Biochemist: The target is an Lrp/AsnC family transcriptional regulator, with the sequence: MLNIYYRGYILIRLKAIGTEWKVVEKLTNLKSTEPDEDWKITYATPIYGGWDVIVECSFSKLRDIDKIVTYCRVDKDLSQWIEETTTLMGSKNDYPR

The starting minibinder is: RSNTYYVDDPRAALMLLRAYSEQSGDPSVEAIIDRVLRRHAEGEIPVYEFLFRGEPHTIILLN

Computed backbone of the complex, before any changes:
């Protein structure tokens, strides 16, 4: 594939301790349902600090990361576990898929 | 809200560094990442300090 790929990071604060691995599992298995989208979760893991989970995403269009954030907000499980997210993106676009 | 992170996964440390680092093709970011990987392989407990939007941040890689 000859597309340009970005990496973006979603930092997640949970409403309560104890759901970190449930969030990681659900996001790690997240896949696009649209045939013209080219994004995925490349890694997700708990962290111990000001945020509770960090998620790395691969995507070819800058707006694709908004769909992942929206999923966190609207999914019936994630929305009950997640208190807040913030998105951090670099401008480097020569990552592999 | 703590700007100090404890992680036991070297990939998590790298992801935090990339997420919080200043934007650019700045080669110093890659050198920091290489140092994290080398020190972890040598058995040191790496402590990595940086600024994000003027605030000090610290990443501590356990084990």
């Amino acid at each position: 594939m000859l597309n340009i790929y970005y990496r973006g990071y979603i930092l997640i604060r949970l409403k309560a301790i104890g759901t970190e691995w449930k969030v990681v599992e659900k996001l790690t298995n997240l896949k696009s349902t649209e045939p013209d989208e080219d994004w995925k979760i490349t890694y997700a893991t708990p962290i111990y600090g000001g945020w509770d989970v960090i998620v790395e995403c691969s995507f070819s269009k800058l707006r694709d990361i908004d769909k992942i954030v929206t999923y966190c907000r609207v999914d019936k499980d994630l929305s009950q576990w997640i208190e807040e997210t913030t998105t951090l993106m670099g401008s480097k676009n020569d990552y592999p898929r | 809200r703590s700007n100090t992170y404890y992680v036991d996964d070297p990939r998590a440390a790298l992801m935090l560094l990339r997420a919080y680092s200043e934007q650019s093709g700045d080669p110093s970011v890659e050198a920091i990442i290489d140092r994290v990987l080398r020190r972890h392989a040598e058995g040191e407990i790496p402590v990595y300090e940086f600024l994000f939007r003027g605030e000090p941040h610290t990443i501590i890689l356990l084990n």

None of these binders has been made or assayed, so all structures and binding effects are predictions. What does the replacement F52Y do to the binder?

Structural biologist: Predicted affinity stays about the same. F52, in the binder's second strand, only grazes target L88, while tyrosine rests against it. The closer contact brings no clear benefit, so the starting design remains the current lead.

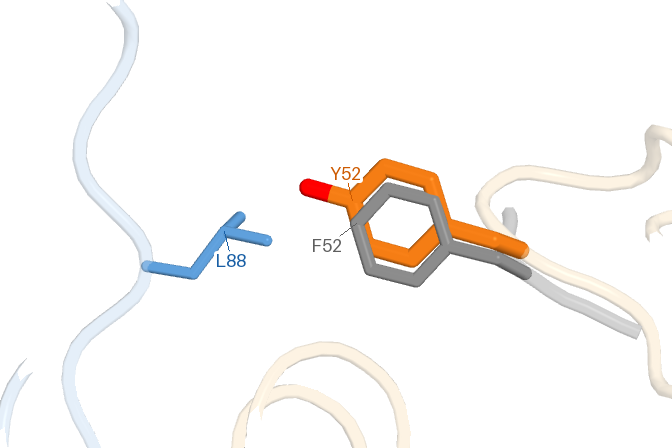
Binder F52Y beside target L88, with the old side chain gray, the new one orange and the target's residues blue. Dashes in these pictures mark polar contacts in a single prediction; a bond that most other predictions lack is treated as absent in the text.

Biochemist: What about S2N, near the binder's N-terminus?

Structural biologist: The modelled interaction is essentially unchanged, and S2 stays. Either loop residue makes a backbone-to-backbone hydrogen bond with target G50, which probably explains why the side chain matters little here.

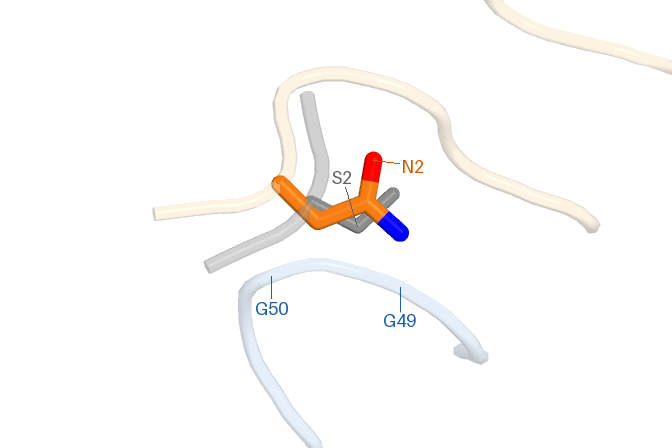
Binder S2N with target G49 and G50.

Biochemist: How does Y20Q fare in the first helix?

Structural biologist: It gives a predicted loss. Binder Y20 lies against target L88, whereas the glutamine candidate cannot be placed reliably on the target. An aromatic ring plausibly covers that leucine better than a flexible polar amide does. The lead keeps Y20.

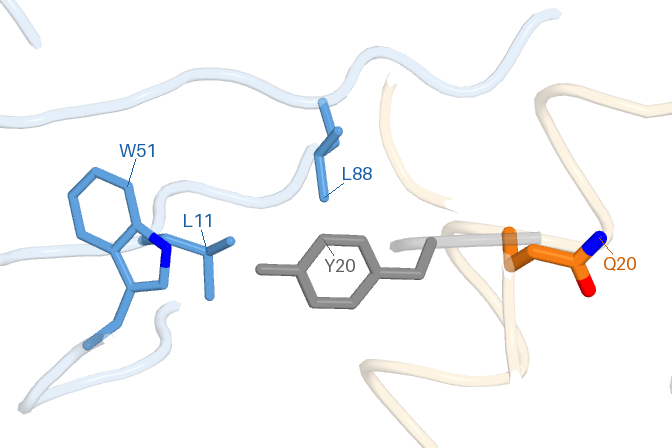
Binder Y20Q with target L11, W51 and L88.

Biochemist: And Y6R, in the first strand?

Structural biologist: This candidate is expected to bind about as well as the current lead, so Y6 stays. Arginine preserves the main-chain hydrogen bond to target Y48, suggesting that the backbone does most of the work at this position.

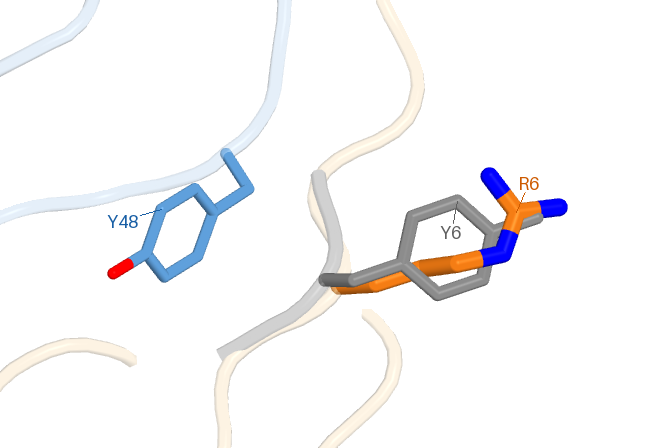
Binder Y6R beside target Y48.

Biochemist: What happens with Q23M, in the loop after the first helix?

Structural biologist: Predicted affinity holds level. Binder Q23 just brushes target M89. Methionine settles against target L88, but binder Y20 loses its own contact with that leucine. One nonpolar contact may simply substitute for another, and the replacement is not kept.

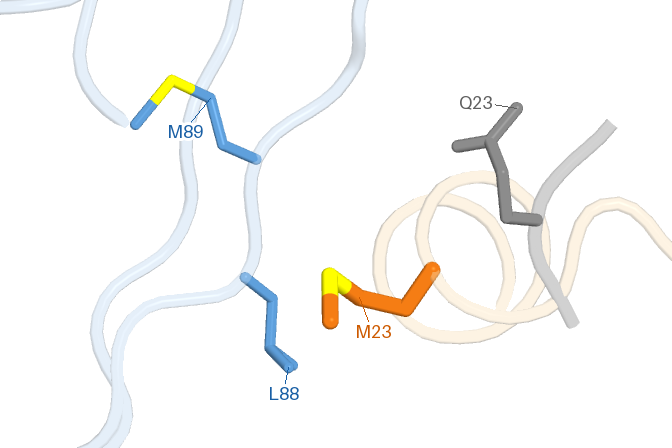
Binder Q23M with target L88 and M89, the old binder overlaid on the new pose.

Biochemist: And Q23W at the same position?

Structural biologist: That is expected to reduce affinity. Glutamine's glancing contact with target M89 gives way to a complex whose arrangement is uncertain. Since methionine is tolerated, the rigid bulk of tryptophan is a likelier problem than the loss of the amide. Q23 remains.

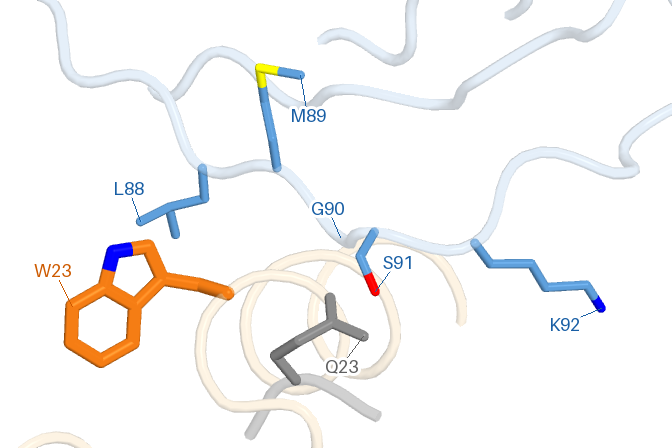
Binder Q23W laid onto the earlier design's pose, with target L88, M89, G90, S91 and K92.

Biochemist: What does Y5I do in the first strand?

Structural biologist: Predicted affinity increases, and this candidate becomes the current lead. Binder Y5 sits against target I47, G49 and W51, and isoleucine retains I47 and W51. The backbone hydrogen bond with target G50 moves from binder S2 to T4, while binder Y6 gains packing against target Y48, and binder F52 against target L88. A compact, beta-branched residue suits a strand and may let this one seat better.

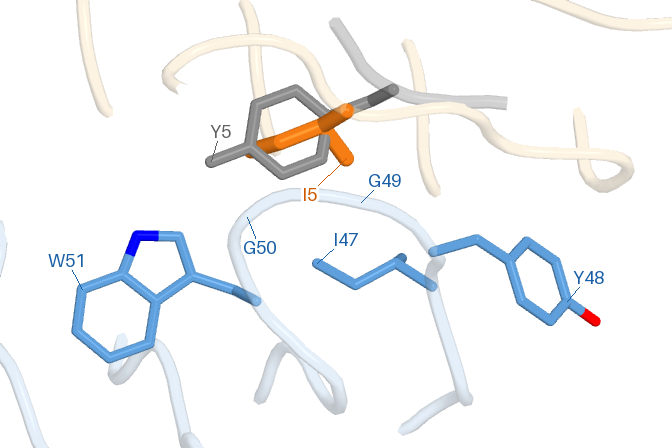
Binder Y5I with target I47, Y48, G49, G50 and W51.

Biochemist: How about N63Q, at the binder's C-terminus?

Structural biologist: There is no appreciable predicted change. Neither amide makes a lasting contact with the target, so the extra methylene has little to act on. The lead keeps N63.

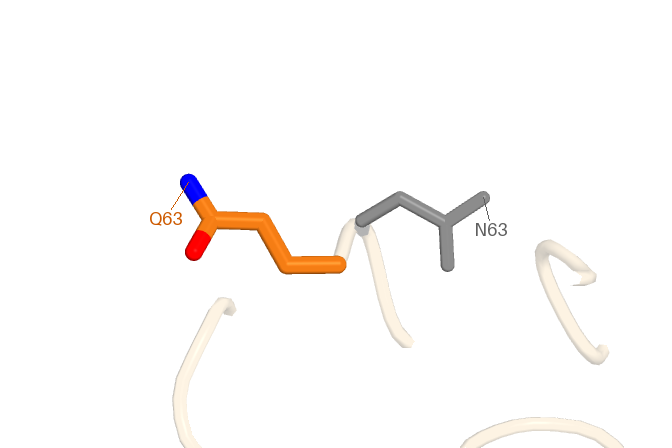
Binder N63Q, with no target residue near enough to draw.

Biochemist: What comes of M15E, in the first helix?

Structural biologist: A large predicted loss. Binder M15 nestles among target Y9, Y43, I54 and E56, and with glutamate no dependable binding mode emerges. Burying a carboxylate among aromatic and aliphatic groups is probably costly, especially beside the negative charge of E56. M15 stays.

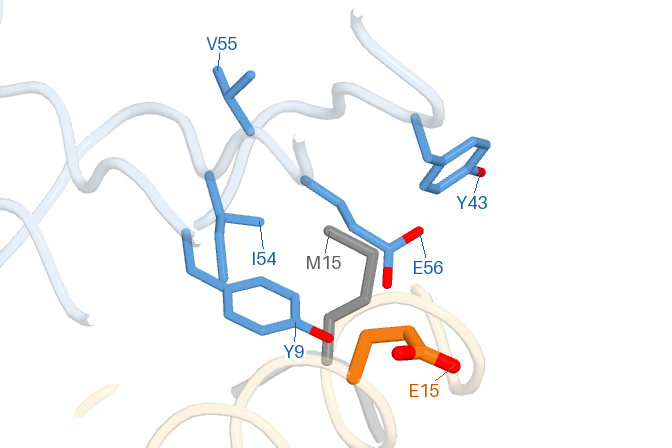
Binder M15E laid onto the earlier design's pose, with target Y9, Y43, I54 and E56.

Biochemist: And D9I, in the loop before that helix?

Structural biologist: The modelled interaction gets much weaker, so D9 is retained. The binder's aspartate hydrogen-bonds to target Y43, which an isoleucine side chain cannot do, and the candidate has no well-defined position on the target. Aspartate may also help shape the turn into the helix.

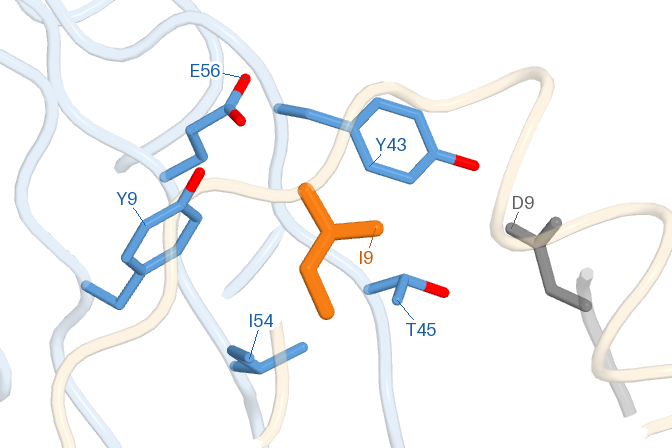
Binder D9I laid onto the earlier design's pose, with target Y9, Y43, T45, I54 and E56.

Biochemist: What is the effect of L14A, in the first helix?

Structural biologist: It gives a large predicted gain and joins Y5I in the current lead. The contacts do not explain this. Neither leucine nor alanine steadily touches the target, and hydrogen bonds disappear between binder E22 and target Y95, and between binder Q23 and the backbone of target M89. Alanine might help the helix form or settle, but that is conjecture.

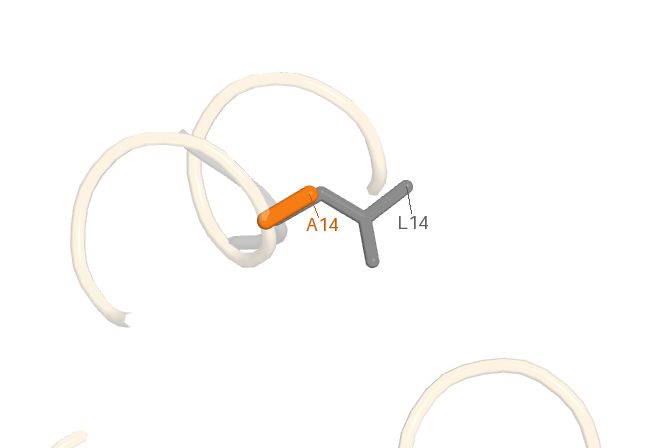
Binder L14A, with no target residue close enough to show.

Biochemist: What about L16V, further along the helix?

Structural biologist: Predicted affinity decreases, and L16 stays. Both side chains contact target I54. Elsewhere, binder Y6 picks up a contact with target G49, while binder D9 stops packing against target Y43. Valine is shorter and less suited to a helix, so it may subtly disturb the fit.

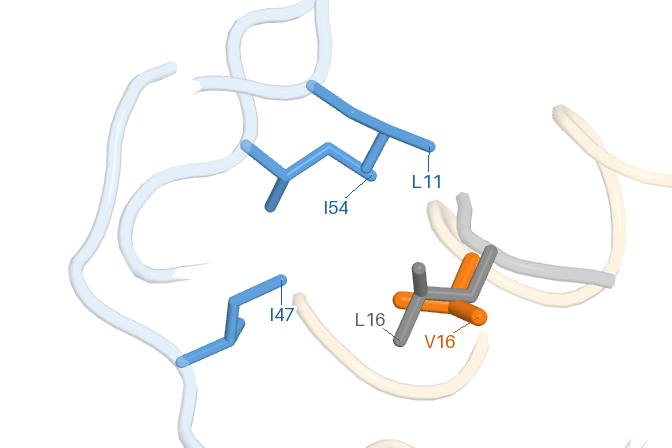
Binder L16V with target L11, I47 and I54.

Biochemist: How does M15W compare with the current lead?

Structural biologist: It is expected to be a much weaker binder and is set aside. Methionine fits among target Y9, Y43, I54 and E56, but the tryptophan candidate finds no convincing placement. Taken with M15E, this suggests that the site needs a slender, flexible side chain as well as a nonpolar one.

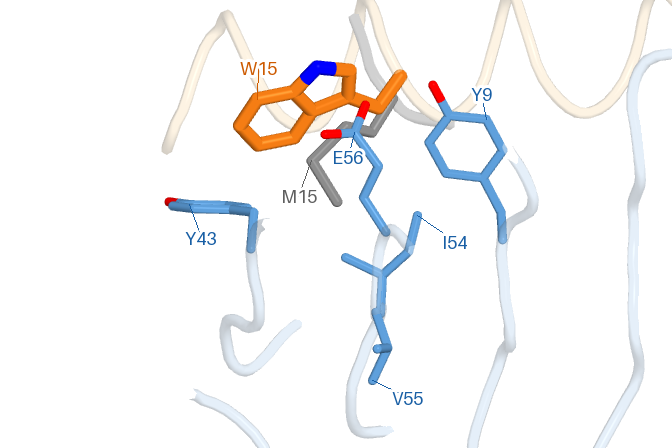
Binder M15W with target Y9, Y43, I54, V55 and E56.

Biochemist: And F52N, in the second strand?

Structural biologist: Predicted affinity decreases sharply. In the current lead, binder F52 leans on target L88, whereas asparagine holds no consistent contact. A new hydrogen bond from binder D8 to target Y48 does not compensate. Given the earlier tolerance of tyrosine, a large ring seems useful here, and F52 stays.

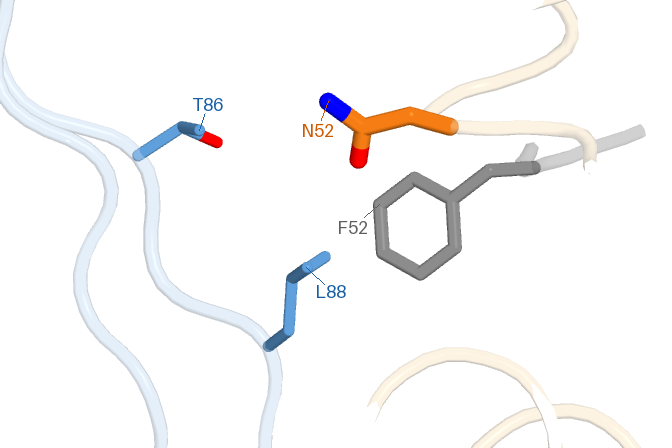
Binder F52N with target T86 and L88, the old binder overlaid on the new pose.

Biochemist: What does V7T do in the first strand?

Structural biologist: The modelled interaction gets stronger, and the replacement is carried into the current lead. Binder V7 packs against target I47, while threonine only skims target P46, I47 and Y48. Lighter contact does not account for the predicted gain. Threonine keeps the branching that strands favor, and its hydroxyl may suit a partly exposed position.

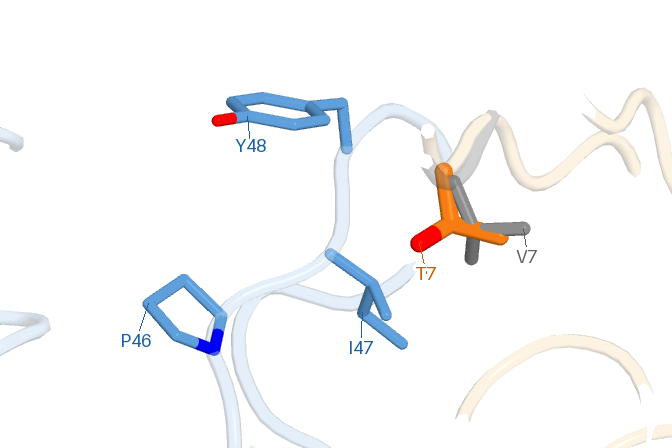
Binder V7T with target P46, I47 and Y48.

Biochemist: How does D9E fare?

Structural biologist: It is expected to reduce affinity, so D9 remains. The binder's aspartate both hydrogen-bonds to target Y43 and lies against it. Glutamate keeps that bond and adds one to target T45, but loses the packing. Its extra length and flexibility may cost more than the new bond returns.

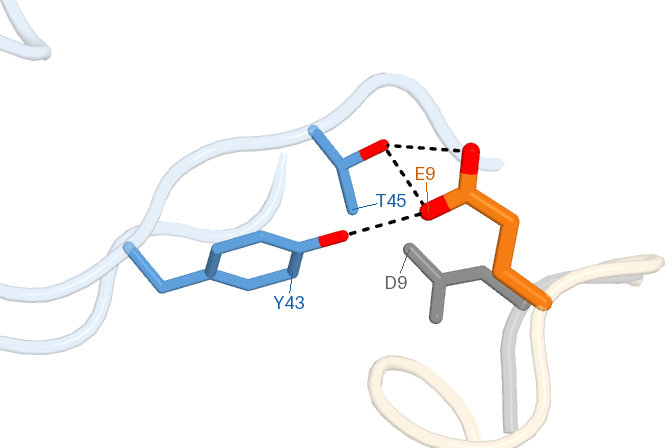
Binder D9E with target Y43 and T45.

Biochemist: What does M15E do now that the lead also carries L14A and V7T?

Structural biologist: It again produces a large predicted loss and is dropped. Methionine's packing with target Y9, Y43, I54 and E56 gives way to an unreliable placement. The site appears to disfavor a negative charge in either background.

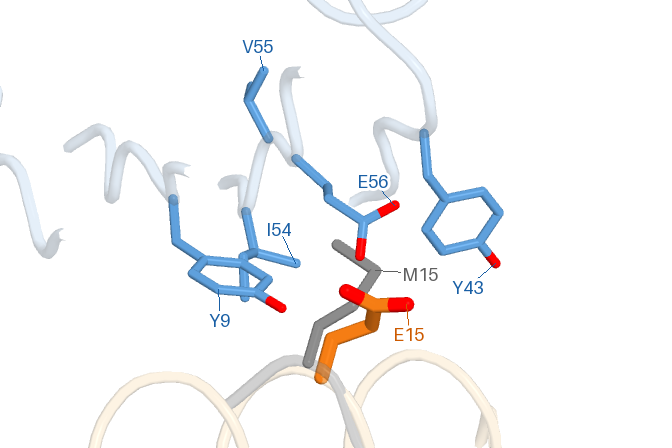
Binder M15E with target Y9, Y43, I54, V55 and E56.

Biochemist: Which candidate is best overall?

Structural biologist: The one combining Y5I, V7T and L14A. It is expected to be a much stronger binder than the starting design, and its interface is predicted with confidence. Its sequence is: RSNTIYTDDPRAAAMLLRAYSEQSGDPSVEAIIDRVLRRHAEGEIPVYEFLFRGEPHTIILLN

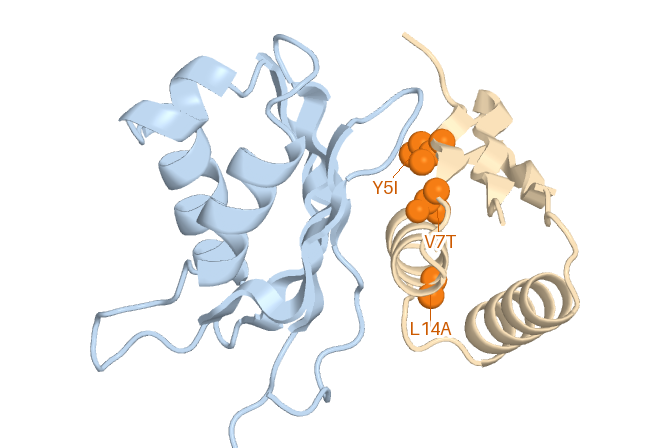
The whole final complex, with the target pale blue, the binder pale orange and side chains that differ from the start as orange spheres.

Biochemist: What does this target want from a binder?

Structural biologist: The predictions favor a strand that pairs through its backbone, with binder T4 bonding to target G50 and binder Y6 to target Y48, while a compact hydrophobic I5 meets target I47 and W51. On the binder's helix, they favor a flexible, nonpolar M15 among target Y9, Y43, I54 and E56, and leucine at 16 against I54. Aromatic residues at binder 20 and 52 cover target L88, and a short aspartate at 9 engages target Y43.

Binder R11 also forms a salt bridge with target E56, and binder R18 and A19 lie against target Y9, though no candidate tests their importance. Alanine at binder 14 and threonine at 7 are preferred despite little or no contact, so positions outside the core of the interface deserve attention too.

The predictions argue against negative charge or a bulky ring at binder 15, polar amides in place of the rings at 20 and 52, isoleucine or glutamate at 9, valine at 16 and tryptophan at 23.